The binder covered a patch of helices and loops on a response regulator receiver from Saccharophagus degradans. Aspartates crowded one side of this surface, two phenylalanines and a leucine offered hydrophobic ground beside them, and polar side chains lined the rim.

The target sequence: MSVDKRFVVLIVDDDADDVFLARAAAQQAGIPVELISVENGDELYGFLNQKGRYAGVRRPDLILLDLNMPVIDGRQVLQELKQPDGEFRSIPIVVHTTSGSPDDVKFCYEAGANSYLVKSADFNQLKSAMDNLLKYWFVTVYHP

The starting binder, a 79-residue minibinder with three helices: SEEFEKLRKKAQKRVKEKAKKALDNGDTLEELLVKLADRANFVKQVYEQRPNLSDAELVYLYFLVIFYKQRIAEVIAAL

Predicted complex (target, then binder):
């Protein structure tokens, strides 16, 4: 993978503070990435389809998806994105959410999530998690 | 300035909303206190480490720490 082009990470999360904290953690990770956020399903599909203010953006190389969003549940978003023959099914999805529920974990993996990360209560843990996640997907493995 | 006051009000509103959501979801005051303390410490860590943040972002974090500490004191008083 060429280092001349930054990977795009899309954060789907309605909590602006959680987005801000994740961005702060990612800036200290060893892999530079472009972080973009959307706060709901309409904005998500606008981004993926390059509509309106998202004209010219690149397709995300990884999605960080929160489950607990108003209007459209992140579980529904996950199912829609990973549907068979779906246009976006090859994009890795890492669930990043406050829920540690075993039922949520099981559901997300069965629906096609590539991993499940519980939101940290500690910024150092978040930095470590972000560093590990970005290195795994953009350095260690072949990216789809 | 107007921007400074907007950031202050934004931080105050955000902390109030998070506390209300926790109580609406059935958290006890003790459970809320733990969550507020964890979040305050988290935000303080970010502020102190200053990971390439703008002045506006630093001001916002500063107010978040203040309002989390204020809410913690209110919850302790209610216990």

All structures and effects on binding here were computed, not measured, and rest on how a structure prediction model judged the interface. Each design was compared with its parent, the best sequence up to that point. Changes were always in the binder, and the residues named as contacts belong to the target.

The first design made the change Gln49Arg in helix 2, where the glutamine lay against Phe123 and hydrogen bonded to Asn124 and Lys127. It ranked far lower, and the model could not place it reliably. Arginine probably lost those hydrogen bonds while bringing a positive charge up to Lys127.

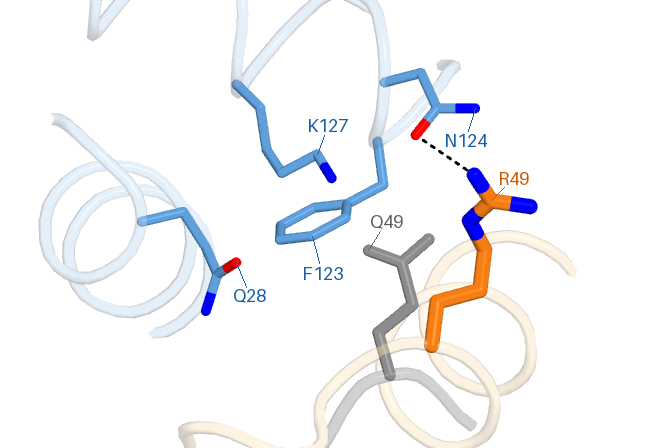
Gln49Arg near the target's Phe123, Asn124 and Lys127, with the old side chain gray, the new one orange and target residues blue. Here and below, any dashes link polar atoms that lie close in one sampled model; the description keeps to bonds found in a majority of the models.

Asp38Asn and Glu74Gln each removed a negative charge. Asp38, in helix 2, rested on Ala121, while Glu74, in helix 3, had no lasting contact. The pair was predicted to be harmless but no help, so the parent stayed. Asn38 kept the Ala121 contact, which apparently needed no charge, and the binder's Arg39 gained a salt bridge to Asp15.

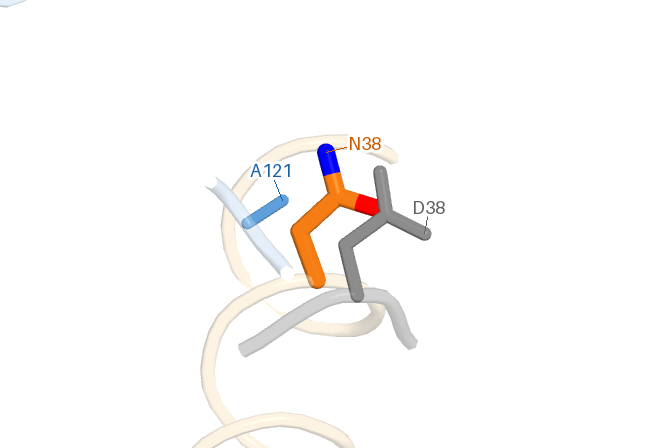
Asp38Asn beside the target's Ala121.

Next came Gln45Glu with Leu61Phe. Gln45, in helix 2, touched Phe123 and hydrogen bonded to its backbone, and Leu61, in helix 3, leaned on Phe20. This design ranked lower, with an uncertain binding position. Glutamate cannot donate a hydrogen bond as glutamine can, and phenylalanine may have been too bulky, but their effects could not be separated.

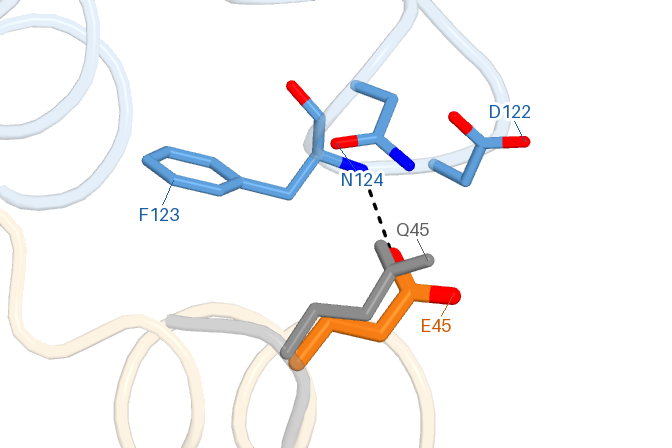
Gln45Glu with the target's Asp122, Phe123 and Asn124.

Leu53Asn changed a leucine that met Phe20 from the loop between helices 2 and 3. It was predicted to be very harmful, and no dependable complex emerged. A small polar amide was presumably a poor cover for the aromatic ring.

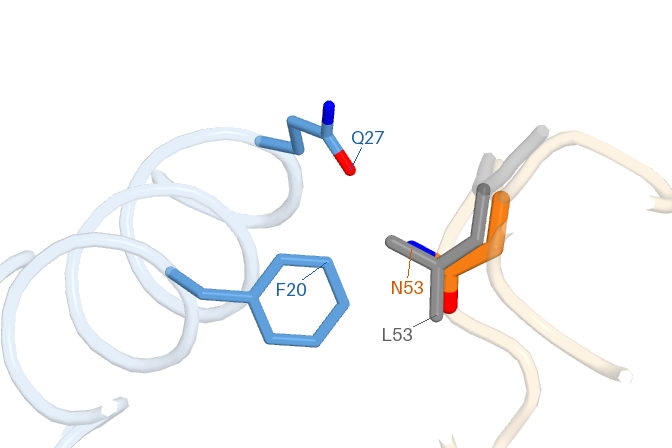
Leu53Asn near the target's Phe20 and Gln27.

Gln49His and Leu61Ile revisited the glutamine that bonded to Asn124 and Lys127 and the helix 3 leucine on Phe20. Together they ranked far below the parent, without a settled position on the target. Histidine may have missed glutamine's partners, or isoleucine, which branches close to the backbone, may have fitted badly.

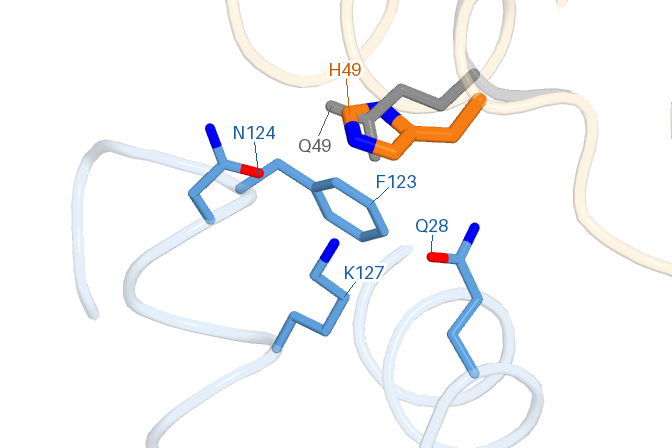
Gln49His among the target's Gln28, Phe123, Asn124 and Lys127.

Another design paired Arg39Gln with Leu53Tyr. Arg39, in helix 2, formed a salt bridge with Asp18, and Leu53 covered Phe20. The predicted harm was large, and the binder's placement was doubtful. Losing a positive charge beside the aspartates was one plausible cause, and adding a hydroxyl near Phe20 was another.

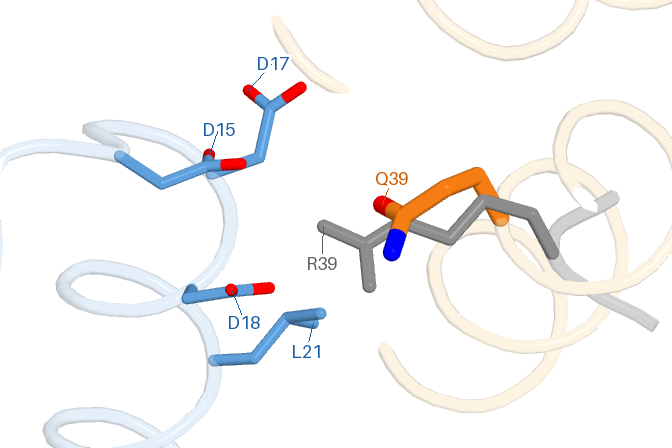
Arg39Gln facing the target's Asp15, Asp17, Asp18 and Leu21.

Val46Trp replaced a small helix 2 side chain nestled against Leu21 and Phe123 with the largest amino acid. It ranked lower and gave no trustworthy complex. Most likely the space could not hold tryptophan's double ring.

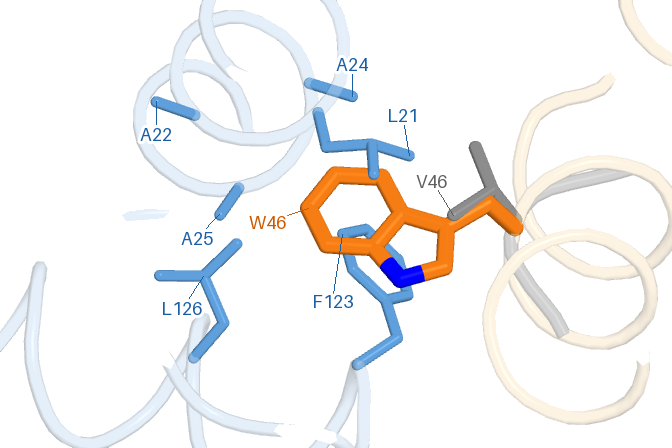
Val46Trp, overlaid on the parent's pose, near the target's Leu21, Ala24 and Phe123.

Asp38Ser, Arg39Trp, Glu57Tyr and Tyr60Asn arrived together. In helix 2, Asp38 touched Ala121 and Arg39 paired with Asp18; in helix 3, Glu57 lay on Phe20 and Tyr60 hydrogen bonded to Asp17. The set was predicted to be very harmful, and its docking was unresolved. Removing two partners of the aspartates could explain this, though no single change could be blamed.

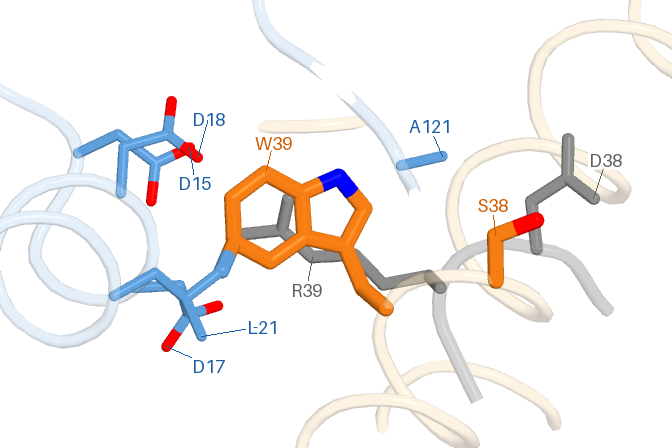
Arg39Trp and Asp38Ser with the target's Asp15, Asp17, Asp18, Leu21 and Ala121.

Phe42Leu and Leu53Phe exchanged hydrophobic side chains. Phe42, in helix 2, reached Leu21, Leu126 and the stretch from Ser120 to Phe123, while Leu53 sat on Phe20. The design ranked about level with the parent and was not kept. Leu42 let go of Ser120 and Leu126, whereas Phe53 held Phe20 and added Ala24 and Gln27. Elsewhere, the binder's Arg39 gained Leu21 and its Pro51 lost Gln28. Both sites seemed to accept either side chain, although a gain might have masked a loss.

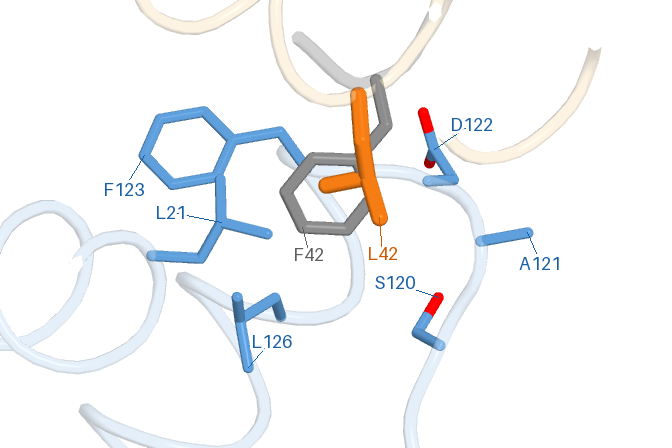
Phe42Leu against the target's Leu21, Ser120 to Phe123, and Leu126.

Gln45Met and Leu53Arg altered the glutamine bonded to Phe123's backbone and the loop leucine on Phe20. The ranking fell steeply, and the model found no convincing arrangement. Methionine could not replace the amide's hydrogen bond, and arginine put a charge at a hydrophobic contact, so either may have contributed.

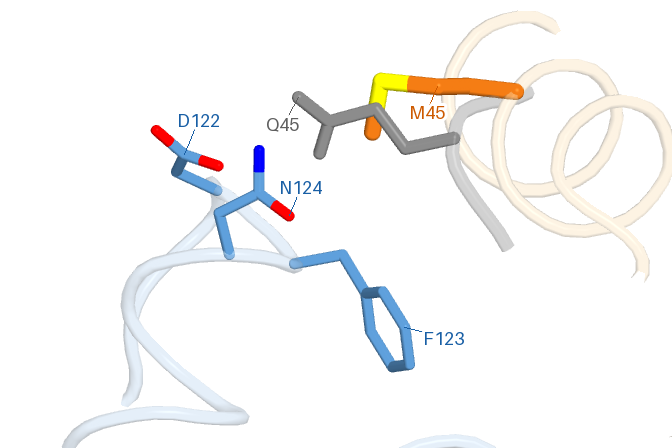
Gln45Met beside the target's Asp122, Phe123 and Asn124.

Lys18Val removed a helix 1 salt bridge to Asp15, and the accompanying Leu53Ile reshaped the contact with Phe20. This combination ranked far lower, leaving the complex uncertain. Both new side chains branch near the backbone, which may have suited neither the helix nor the loop, but the cause remained open.

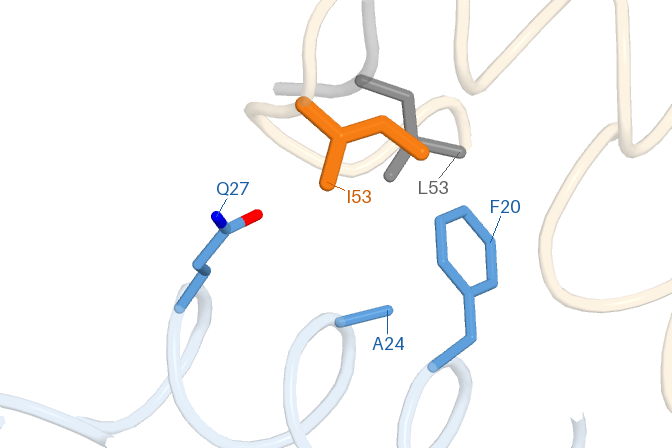
Leu53Ile near the target's Phe20, Ala24 and Gln27.

Gln45Asp and Val46Ile changed neighbors in helix 2 that both touched Phe123, with Val46 also meeting Leu21. They were predicted to be harmful, and the binder had no reliable placement. Aspartate is shorter than glutamine and lacks its hydrogen bond donor, a possible explanation, although isoleucine was not tested alone.

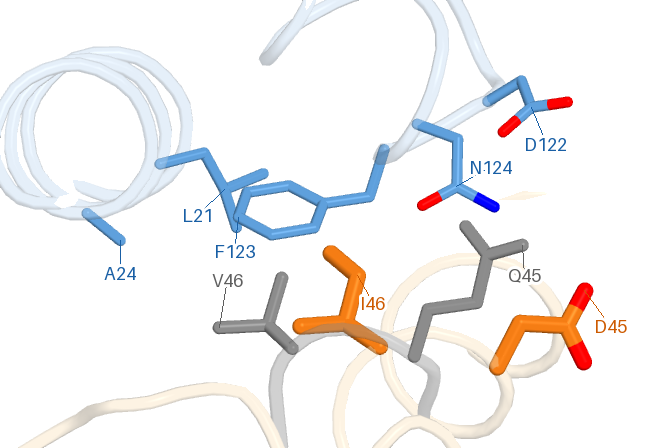
Val46Ile and Gln45Asp with the target's Leu21, Ala24, Asp122, Phe123 and Asn124.

The next design combined Asn25Arg, Phe42Leu, Val46Leu and Pro51Thr. Asn25, in helix 1, had no regular partner. Phe42 and Val46 shared Leu21 and Phe123, and Pro51, in the loop, touched Ala24, Gln28 and Phe123. It ranked higher and became the parent. Leu42 kept all the old contacts except Leu126, and Leu46 traded Leu21 for Ala24 while holding Phe123. Arg25 grazed Asn68, and Thr51 brushed Gln28. The binder's Arg39 added Asp15 and Leu21, and its Asn41 hydrogen bonded to the backbone of Ala121. Repacking may have seated helix 2 better, but the credit belonged to the whole set.

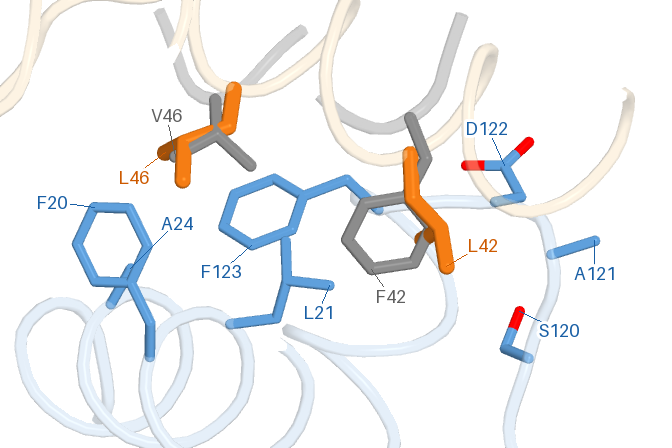
Phe42Leu and Val46Leu around the target's Leu21, Ala24 and Phe123.

Glu31Gln and Asp38Asn neutralized two helix 2 acids, the first without a steady contact and the second on Ala121. The pair was predicted to be helpful, and both were carried forward. The contacts at these positions stayed the same and did not explain the gain. Less negative charge might suit this acidic surface, though Asp38Asn with Glu74Gln had brought no benefit earlier.

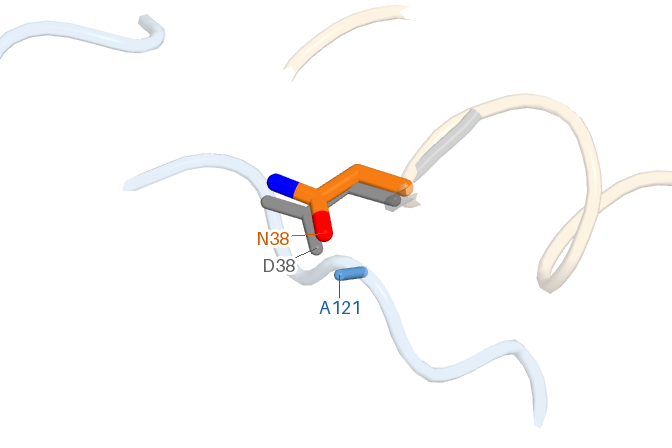
Asp38Asn next to the target's Ala121.

Arg39His came with Thr51Arg. Arg39 now bridged Asp15 and Asp18 and lay on Leu21, while Thr51 just reached Gln28. This design ranked far lower. His39 managed only a hydrogen bond to Asp18, and Arg51 pressed on Gln28 with its charge close to Lys127. The binder's Tyr68 gained a hydrogen bond to Asp17, and its Tyr60 lost Phe20. The missing salt bridges and the new repulsion were both likely costs.

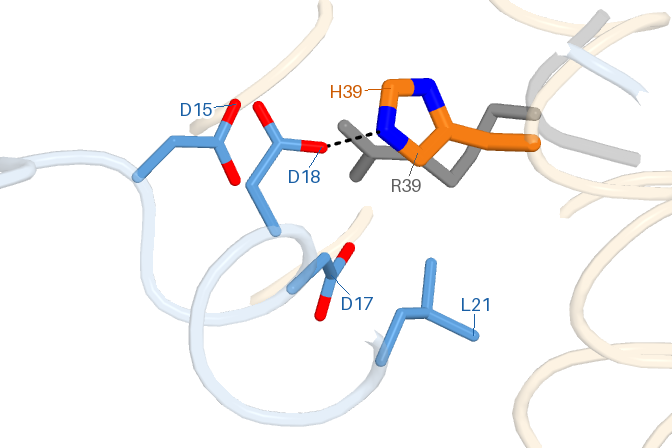
Arg39His facing the target's Asp15, Asp17, Asp18 and Leu21.

Lys21Phe replaced a helix 1 lysine that, in this parent, formed a salt bridge with Asp14. The change was predicted to be harmful. Phe21 settled on Pro70, and the binder's Tyr60 again slipped off Phe20. The new hydrophobic contact apparently did not repay the lost charge pair.

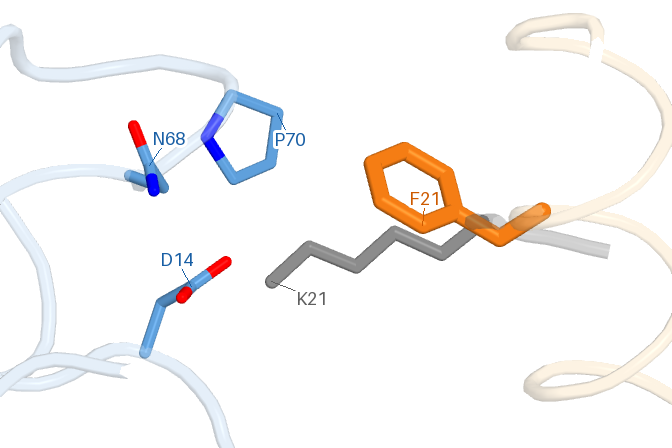
Lys21Phe near the target's Asp14, Asn68 and Pro70.

Lys18Phe made the same substitution one turn away, at the lysine paired with Asp15. It ranked higher, giving a new parent. Phe18 scarcely touched Asp15, so the contacts offered no explanation. The salt bridge was evidently dispensable here, perhaps because the binder's Arg39 also engaged Asp15. That also cautioned against blaming lost charge for the earlier result with Lys18Val.

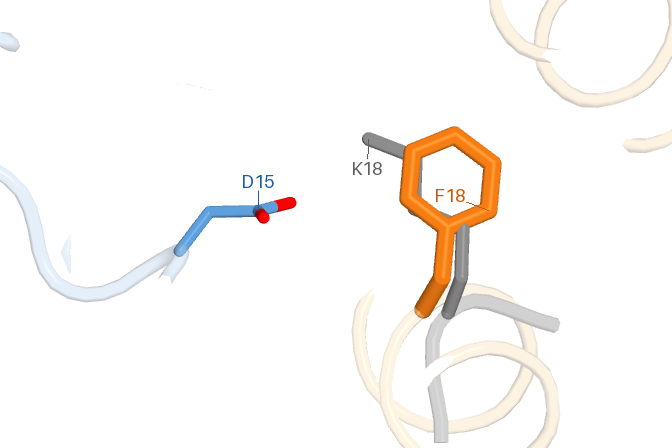
Lys18Phe beside the target's Asp15.

Ala40Gly and Asn52Gly trimmed a helix 2 residue with no steady contact and a loop residue that skimmed Gln27 and Gln28. The prediction was one of severe harm. Neither glycine held a contact, but so little had been lost that the interface alone did not account for the drop. Glycine's flexibility may have loosened the helix or the loop.

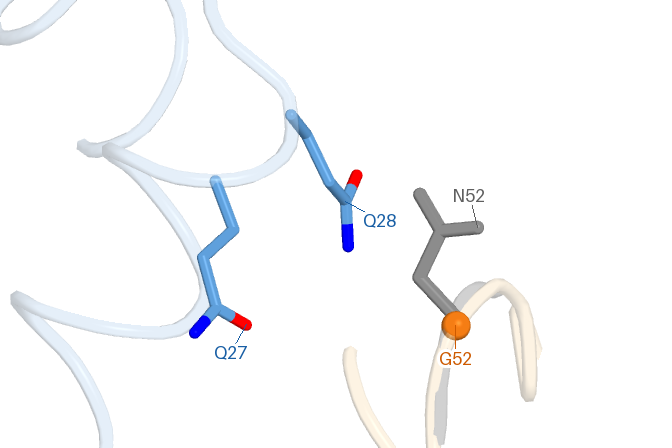
Asn52Gly near the target's Gln27 and Gln28.

Arg25Lys was paired with Leu42Gln. In this parent, Arg25 lay against Asn68 and hydrogen bonded to it, despite the like charge of Arg75 nearby, and Leu42 spanned Leu21 and Ser120 to Phe123. The design ranked far lower. Lys25 only grazed Asn68. Gln42 kept Leu21 and Ala121 and bonded to the backbone of Ser120, but lost Asp122 and Phe123. The binder's Arg39 and Tyr68 gained interactions with Asp17, while its Tyr60 stopped packing there and its Lys21 lost a bond to Asn68's backbone. A polar group in the hydrophobic center was a likely cost, though the change at position 25 could have shared the blame.

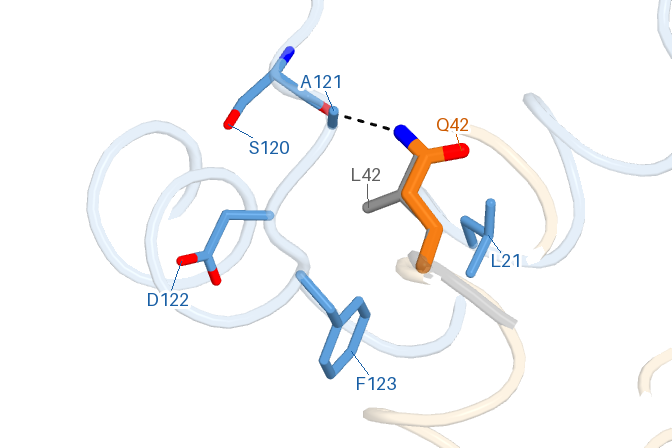
Leu42Gln against the target's Leu21 and Ser120 to Phe123.

The best design overall carried Lys18Phe, Asn25Arg, Glu31Gln, Asp38Asn, Phe42Leu, Val46Leu and Pro51Thr. It ranked far higher than the starting binder, with a confidently predicted interface.

Its sequence: SEEFEKLRKKAQKRVKEFAKKALDRGDTLEQLLVKLANRANLVKQLYEQRTNLSDAELVYLYFLVIFYKQRIAEVIAAL

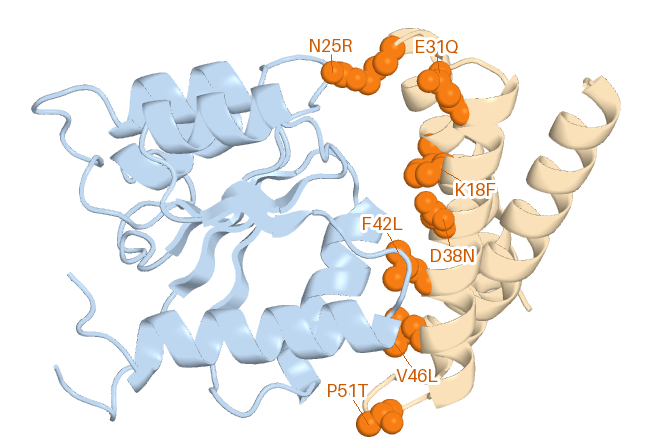
The final complex, with the target pale blue, the binder pale orange and side chains that differ from the start as orange spheres.

For this target, the predictions favored a hydrophobic center on helix 2, with leucines at binder positions 42 and 46 covering Leu21, Ala24 and Phe123 between them. Beside these, they favored glutamines at 45 and 49, hydrogen bonding to the stretch from Asp122 to Asn124 and to Lys127. The target's Phe20 was best served by leucine, or possibly phenylalanine, at 53, with the binder's Glu57, Tyr60 and Leu61 around it.

On the acidic side, the preferred binder residues were Arg39 for Asp15 and Asp18, Lys21 for Asp14 and Tyr60 for Asp17, with Arg25 reaching Asn68. Position 18 did better with phenylalanine than lysine, and neutral amides at 31 and 38 helped as a pair.

The predictions argued against tryptophan at 46, asparagine at 53 and positive charge near the target's Lys127. Less certainly, since these changes came with others, they also disfavored a polar side chain at 42, any tested replacement for Arg39 or Gln45, and glycines at 40 and 52.